The target is a metallophosphoesterase family protein from Larsenimonas: MAVYVISDTHFGHGNILRHRPEFESIEAHDRTITDRILSVCGKFDSLYILGDVVVYQPGMRYLEEIASQVGFLHIILGNHDNERKGSPALTEYLPLCKSIGAMKHYKNAWLTHAPIHPDELRGNINIHGHVHRSSIDDSRYINVSCEVLAYTPIDMARLVE

The starting design is a 63-residue minibinder: MKKLKEILIKIEGTILDIIEDLEDRIKENGDKNKKENKILDKIIDILLKIIKEIMKIIKKIDQ

Predicted starting complex, target first:
């Protein structure tokens, strides 16, 4: 049983393609990311998605597929979750996930959508998304945005103690 | 029915692109063009209703 993490799937978000030009369409984007997640995360594994999960309602079909095939789904909310009129209601996530929250402490890490202030690390590392291809020049911050991970979740055991 | 589902998903994508452009225009207008923003918001509501109906059809195809 492994625990995987990734951030910023942006399911259903056509304009994300302006920043992810390798995809021909939002349909190909969402399908590819779903397939890559399911290529590593199975029925006996847990998956954390650290926010900006589904931007428009039709993207929920991909999260539903993931939730049906992984052992446990955990969501940390991002700044774009439930931001738009066409976004899923937050209550639509509830039947799909084991947990949903704003931030989480996991071993020696804070799991958040956005990087947190250095003074709040308090001896922990920060596993986060939000900044996509950008980086913080500080080894305590670990960027797990889709673009950085080549759209494939990473085993949390490689990141934490 | 697989081809119909693919067409419907493409229609969803096109409508969502339009919705996002309208939301961006509302944001650009801010408080400076409230009458236009009300019209744009109404159009978004109509487009979202179409999205909901397409999603229902796709779910029935999947059953």
């Amino acid at each position: 049983m492994a625990v995987y993490v990734i951030s910023d799937t942006h399911f259903g978000h056509g304009n994300i393609l302006r920043h992810r030009p390798e995809f021909e369409s939002i349909e190909a984007h969402d399908r590819t990311i779903t397939d890559r997640i399911l290529s590593v995360c199975g029925k006996f594994d847990s998956l954390y998605i650290l926010g900006d999960v589904v931007v428009y309602q039709p993207g929920m079909r991909y999260l539903e597929e993931i939730a049906s095939q992984v052992g446990f789904l955990h969501i940390i909310l991002g700044n774009h979750d439930n931001e738009r009129k066409g976004s899923p209601a937050l209550t639509e996530y509830l039947p799909l996930c084991k947990s949903i929250g704003a931030m989480k402490h996991y071993k020696n890490a804070w799991l958040t959508h956005a990087p947190i202030h250095p003074d709040e690390l308090r001896g922990n590392i920060n596993i986060h998304g939000h900044v996509h291809r950008s980086s913080i020049d500080d080894s305590r911050y670990i960027n797990v945005s889709c673009e950085v991970l080549a759209y494939t979740p990473i085993d949390m055991a490689r990141l934490v103690e | 029915m697989k081809k119909l589902k693919e067409i419907l998903i493409k229609i969803e994508g096109t409508i969502l692109d339009i919705i996002e452009d309208l939301e961006d225009r509302i944001k650009e207008n801010g408080d400076k063009n409230k009458k236009e923003n009300k019209i744009l918001d109404k159009i978004i509501d109509i487009l979202l209703k179409i999205i909901k109906e397409i999603m229902k059809i796709i779910k029935k195809i999947d059953q």

Two binder helices face a site that includes the target's helical residues Gly14, Asn15, Leu17, Arg18, Glu27, Pro58 and Arg61 and its loop residues Tyr56, Arg84, Lys85 and Gly86. Every structure and outcome here comes from a computed prediction of the interface, not from measurement. Each variant edits the parent sequence, meaning the best binder so far.

## Variant 1

Binder Ile9 rests against target Glu27, while binder Glu12 touches target Pro58 and forms a salt bridge with Arg61. What do Ile9Ser and Glu12Pro do together?

Result: Predicted affinity falls. Neither new residue holds a steady contact, and the binder shifts, losing its salt bridges to target Lys85. Proline may also distort the first helix, though the two effects cannot be separated.

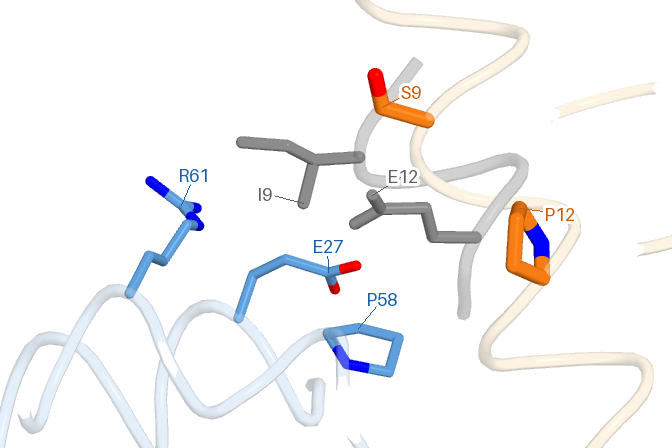
Ile9Ser and Glu12Pro near target Glu27, Pro58 and Arg61, with old side chains gray, new ones orange and target residues blue. Each close-up shows one of several predicted models, with close polar atoms joined by dashes; the text follows the consensus of the predictions, so the two can differ.

## Variant 2

Binder Ile19 contacts target Tyr56. Binder Glu20 hydrogen-bonds to target His13 and Asn15, touches Tyr56 and pairs with Arg84. How does Ile19Thr with Glu20Gln fare?

Result: The pair lowers predicted affinity. Thr19 has no stable partner, and Gln20 only lies against target Asn15. Lost nonpolar packing, lost polar bonds or both could be responsible.

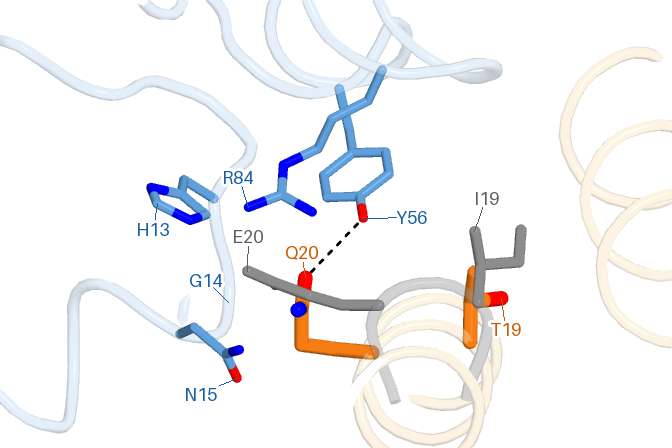
Ile19Thr and Glu20Gln with target His13, Asn15, Tyr56 and Arg84.

## Variant 3

Binder Lys10 grazes target Glu27, and binder Glu23 hydrogen-bonds to target Tyr56 and forms a salt bridge with Arg84. What follows from Lys10Arg and Glu23Val?

Result: Predicted affinity falls sharply, and the binder cannot be placed reliably. Arginine preserves a charge whereas valine removes one, making Glu23Val the likelier cause.

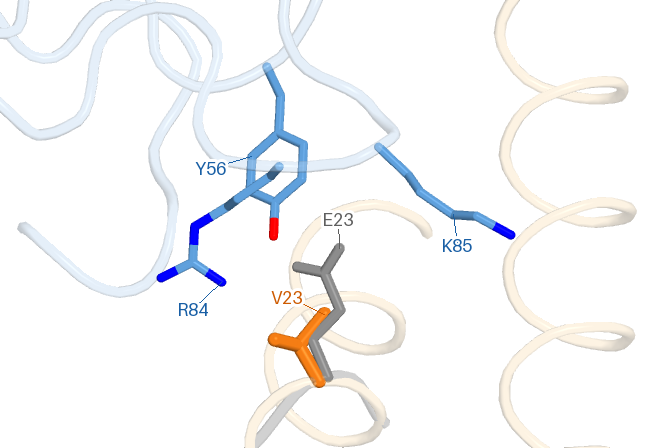
Glu23Val beside target Tyr56, Arg84 and Lys85.

## Variant 4

Ile51, on the binder's second helix, sits against target Pro58. What does Ile51Thr do?

Result: Predicted affinity falls, although Thr51 still reaches target Pro58. A smaller, more polar side chain probably covers the nonpolar proline ring less well.

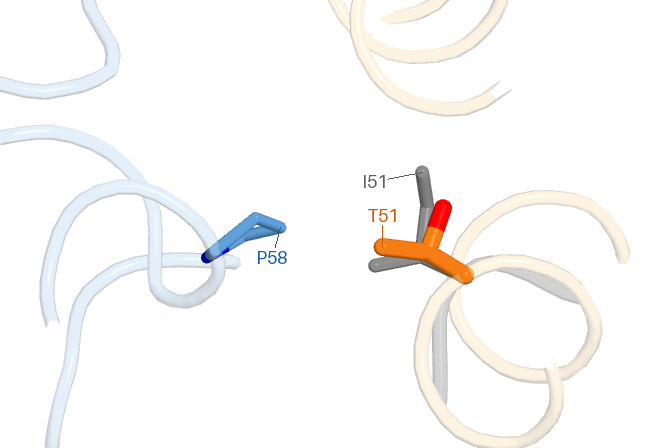
Ile51Thr next to target Pro58.

## Variant 5

Binder Glu23 engages target Tyr56 and Arg84. What happens with Glu23Val alone?

Result: There is a steep fall in predicted affinity, with no dependable pose. This edit is therefore enough for a large loss without Lys10Arg, probably because valine's side chain can neither accept a hydrogen bond nor pair with arginine.

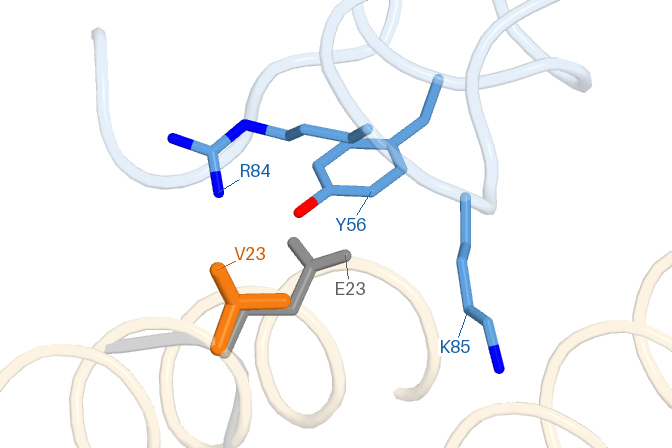
Glu23Val with target Tyr56, Arg84 and Lys85.

## Variant 6

Binder Gly13 lightly brushes target Ile26, as binder Ile58 does target Arg61. What is the effect of Gly13Met plus Ile58Gln?

Result: Predicted affinity falls a long way, and the binding geometry becomes uncertain. Such faint original contacts explain little. Methionine may lack room where glycine fits, or glutamine may weaken packing between the binder's helices.

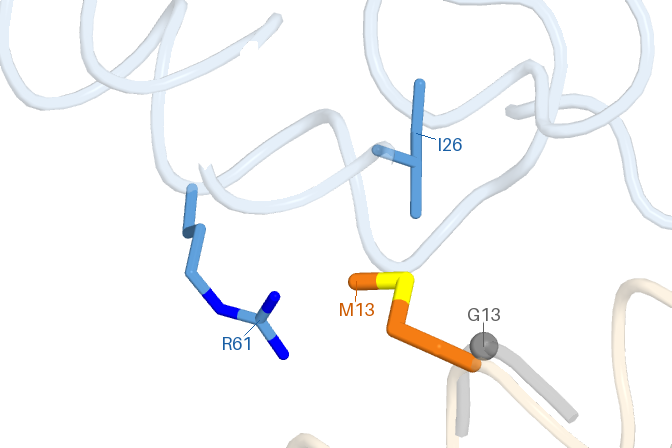
Gly13Met, shown with target Ile26 and Arg61.

## Variant 7

Binder Glu20 makes polar bonds to target His13, Asn15 and Arg84. How does Glu20Phe compare?

Result: Predicted affinity goes down. The ring lies against target His13, Gly14, Asn15 and Tyr56, but the hydrogen bonds and salt bridge are gone. Aromatic bulk seems a poor substitute in this largely polar spot.

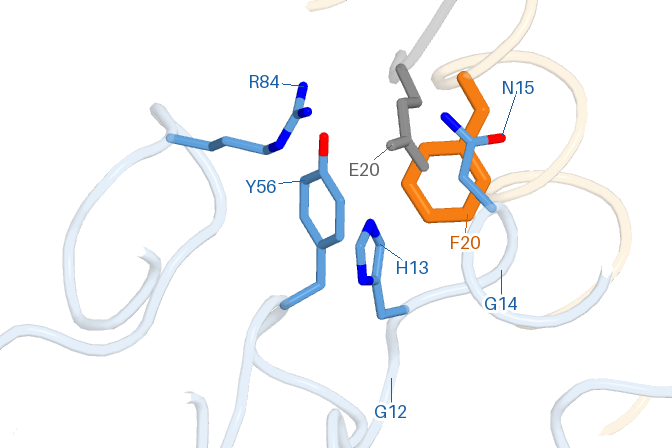
Glu20Phe among target His13, Gly14, Asn15, Tyr56 and Arg84.

## Variant 8

Binder Glu20 bonds to target His13, Asn15 and Arg84, while binder Leu48 leans on the target loop at Lys85 and Gly86. What comes of Glu20Gly with Leu48Phe?

Result: Predicted affinity rises, and this becomes the parent sequence. Phe48 keeps the loop contacts and adds target Tyr56, Gly20 only skims target Asn15 and Arg18, and binder Leu16 now reaches target Gly12. The ring may fill space beside the tyrosine while glycine allows a close approach, but neither edit is tested alone.

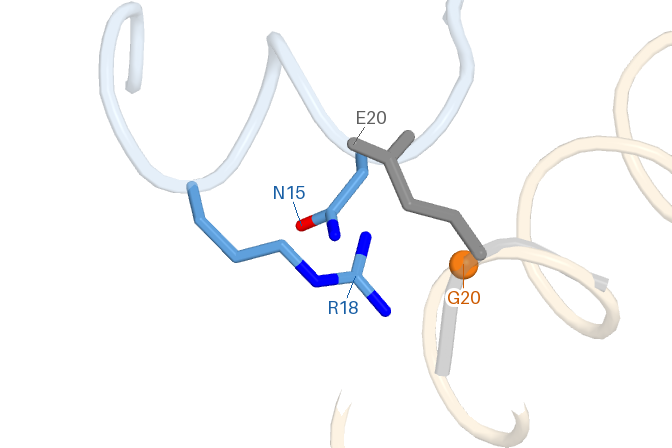
Glu20Gly near target Asn15 and Arg18.

## Variant 9

Binder Phe48 now spans target Tyr56, Lys85 and Gly86. What does Phe48Gln change?

Result: Predicted affinity drops steeply, and no trustworthy pose emerges. Polar, flexible glutamine probably cannot replace a broad nonpolar surface against the tyrosine ring and neighboring loop.

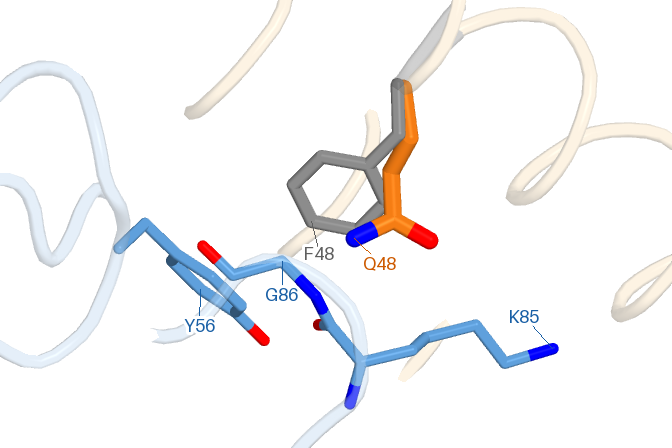
Phe48Gln with target Tyr56, Lys85 and Gly86.

## Variant 10

Binder Gly20 just reaches target Asn15 and Arg18, and binder Ile51 contacts target Pro58. How do Gly20Phe and Ile51Thr fare together?

Result: A large fall in predicted affinity leaves the binder's placement unresolved. Each new residue is also unfavorable alone in the starting design, so crowding at position 20 and poorer packing at 51 may combine.

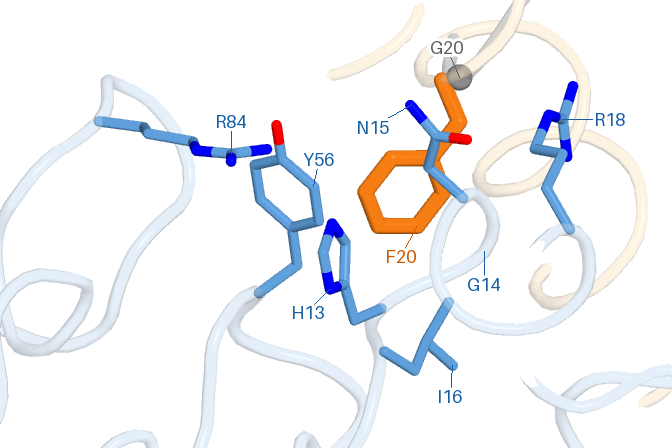
Gly20Phe among target His13, Asn15, Arg18, Tyr56 and Arg84.

## Variant 11

Binder Glu12 lies along target Pro58 and pairs with Arg61. Which way does Glu12Val move the prediction?

Result: Predicted affinity falls sharply. Val12 still touches target Pro58, but the salt bridge disappears, binder Lys5 sits near the like-charged target Arg61, and binder Met55 loses target Gln57. Packing alone apparently cannot stand in for the negative charge.

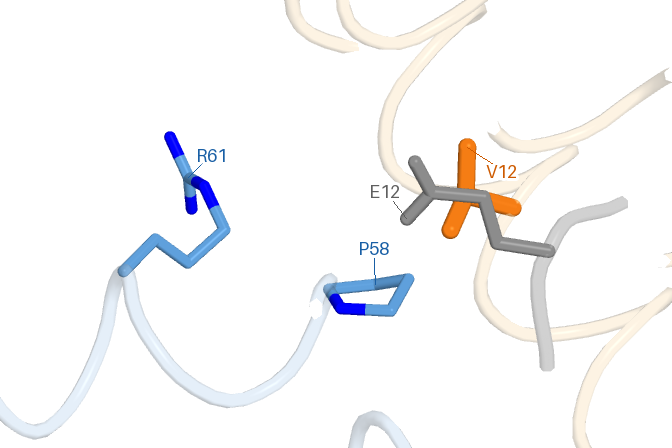
Glu12Val beside target Pro58 and Arg61.

## Variant 12

In this parent sequence, binder Glu23 still bonds to target Tyr56 and Arg84. What does Glu23Ile do?

Result: The fall in predicted affinity is large, and the complex cannot be modelled with confidence. Isoleucine fares much as valine does, suggesting that a branched hydrocarbon cannot replace the carboxylate here.

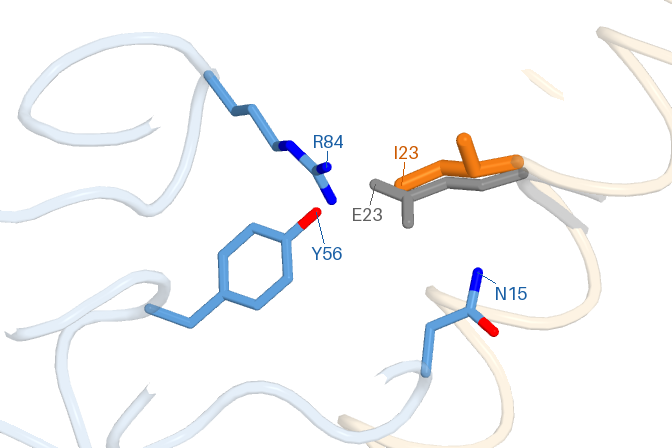
Glu23Ile near target Asn15, Tyr56 and Arg84.

## Variant 13

Binder Ile9 meets target Glu27, and binder Glu12 meets target Pro58 and Arg61. What follows from Ile9Lys with Glu12Gln?

Result: Predicted affinity falls heavily. Lysine could in principle pair with target Glu27, but there is no reliable pose to support that. Losing the charge at position 12 or the nonpolar side chain at 9 could account for the outcome.

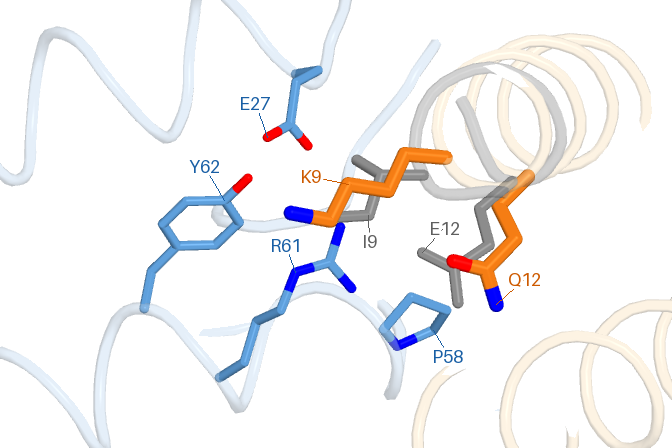
Ile9Lys and Glu12Gln with target Glu27, Pro58, Arg61 and Tyr62.

## Variant 14

Binder Gly20 has only glancing contact with target Asn15 and Arg18. How does Gly20Tyr fare?

Result: This single edit sends predicted affinity far down and leaves the pose uncertain. The first helix probably lies too close to the target here to accommodate a large ring.

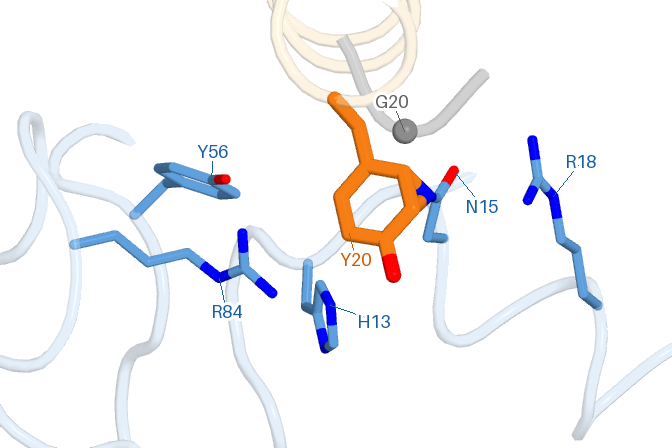
Gly20Tyr among target His13, Asn15, Arg18, Tyr56 and Arg84.

## Variant 15

Binder Asp17 makes a salt bridge and a backbone hydrogen bond with target Arg18, while binder Met55 rests on target Gln57 and Pro58. What do Asp17Phe and Met55Glu do?

Result: Predicted affinity rises, and both edits enter the parent sequence. Phe17 covers target Gly14, Asn15, Leu17 and Arg18, while Glu55 keeps target Pro58 and gains a salt bridge to Arg61. Binder Ile19 now contacts target Tyr56, and binder Asp21 and the Gly20 backbone hydrogen-bond to target Asn15, although binder Asp24 loses its pairing with target Arg18. Broader packing and the new charge pair may both contribute.

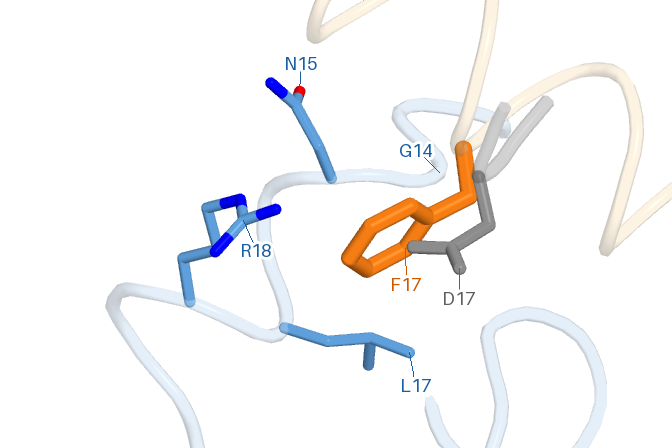
Asp17Phe with target Gly14, Asn15, Leu17 and Arg18.

## Variant 16

Binder Phe17 lies across the target helix from Gly14 to Arg18, and the backbone of binder Gly20 bonds to target Asn15. What is the effect of Phe17Asn plus Gly20Tyr?

Result: Predicted affinity falls steeply, with no convincing arrangement of the two chains. Tyrosine at position 20 may suffice, given variant 14, so the cost of removing the ring at 17 remains unknown.

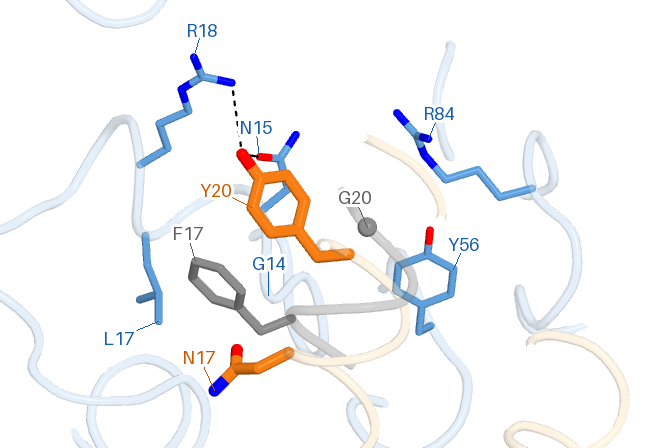
Phe17Asn and Gly20Tyr near target Gly14, Asn15, Leu17, Arg18 and Tyr56.

## Variant 17

Binder Leu16 nestles against target Gly12, Tyr56 and Pro58. What happens with Leu16Tyr?

Result: A large drop in predicted affinity follows. Tyr16 retains target Tyr56 and Pro58 but not Gly12. Binder Ile9 also loses target Glu27, and binder Glu12 loses target Pro58 and Arg61, suggesting that the larger ring pushes this stretch of helix away.

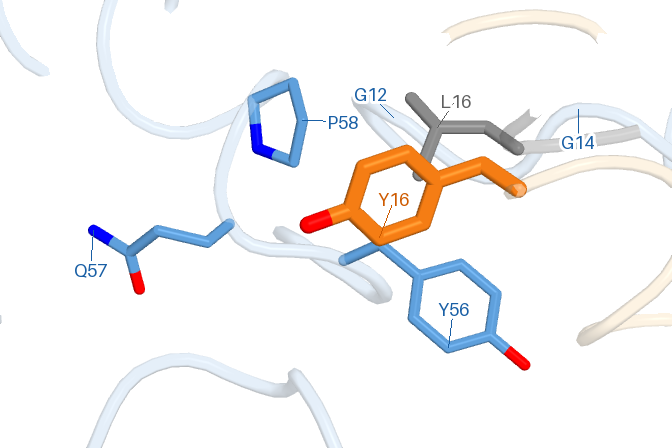
Leu16Tyr beside target Gly12, Tyr56 and Pro58.

## Variant 18

Binder Glu12 touches target Pro58 and now shares target Arg61 with binder Glu55. What does Glu12Gln do alone?

Result: Predicted affinity falls sharply. Gln12 makes a hydrogen bond to target Arg61 in place of the salt bridge, and neither it nor binder Glu55 holds on to target Pro58. Since glutamine is close to glutamate in size, charge is the likely difference.

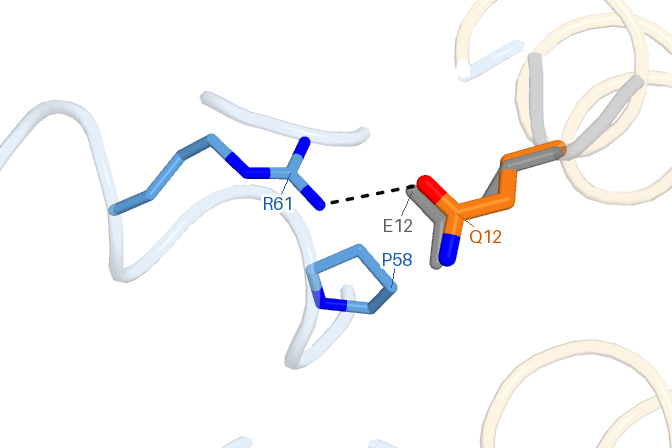
Glu12Gln with target Pro58 and Arg61.

## Variant 19

Ile9, early in the binder's first helix, rests against target Glu27. How does Ile9Met compare?

Result: Predicted affinity rises, and the edit is kept. Met9 touches the same target residue, so the contacts do not explain the gain. Its flexible, unbranched side chain may fit better or favor the helix.

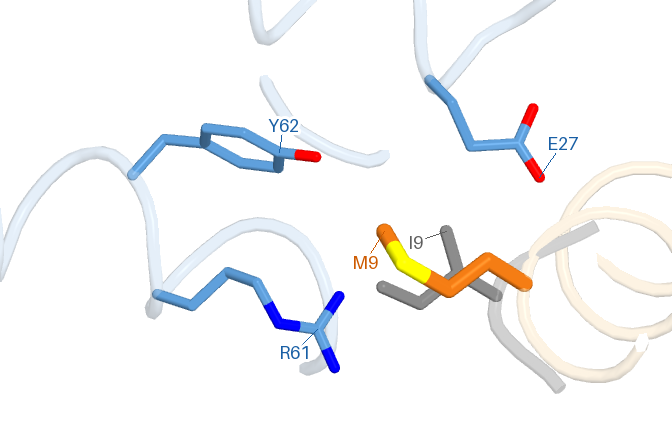
Ile9Met near target Glu27, Arg61 and Tyr62.

## What the predictions favor

The best design overall is variant 19: MKKLKEILMKIEGTILFIIGDLEDRIKENGDKNKKENKILDKIIDILFKIIKEIEKIIKKIDQ

It carries Ile9Met, Asp17Phe, Glu20Gly, Leu48Phe and Met55Glu. Its interface is confidently modelled, and its predicted affinity is far above that of the starting design.

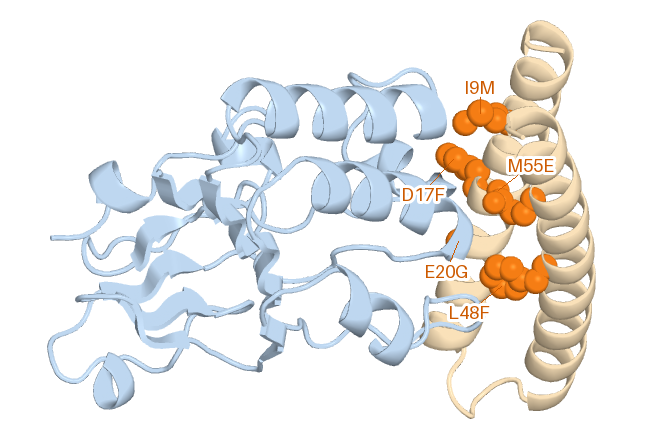
The final complex, with the target pale blue, the binder pale orange and side chains that differ from the start as orange spheres.

The predictions favor acidic side chains facing the target's positive charges. The clearest cases are binder Glu12 against target Arg61, and binder Glu23 against target Arg84 and Tyr56. In the final model, binder Asp21, Asp24 and Glu55 also pair with target Arg18, Arg84 and Arg61 respectively, and binder Asp41 and Asp45 with target Lys85.

Between these charges, the favored surface is nonpolar: binder Leu16, Ile19, Phe48 and Ile51 cover the target patch around Tyr56 and Pro58. Methionine is preferred to isoleucine at binder position 9. The best design also lays Phe17 across a target helix and keeps Gly20 close to target Asn15, though each arrives with a second edit and cannot take sole credit.

On the binder, the predictions argue against removing the charge at 12 or 23, putting polar residues such as glutamine at 48 or threonine at 51, enlarging Leu16 to tyrosine, and placing an aromatic ring at 20.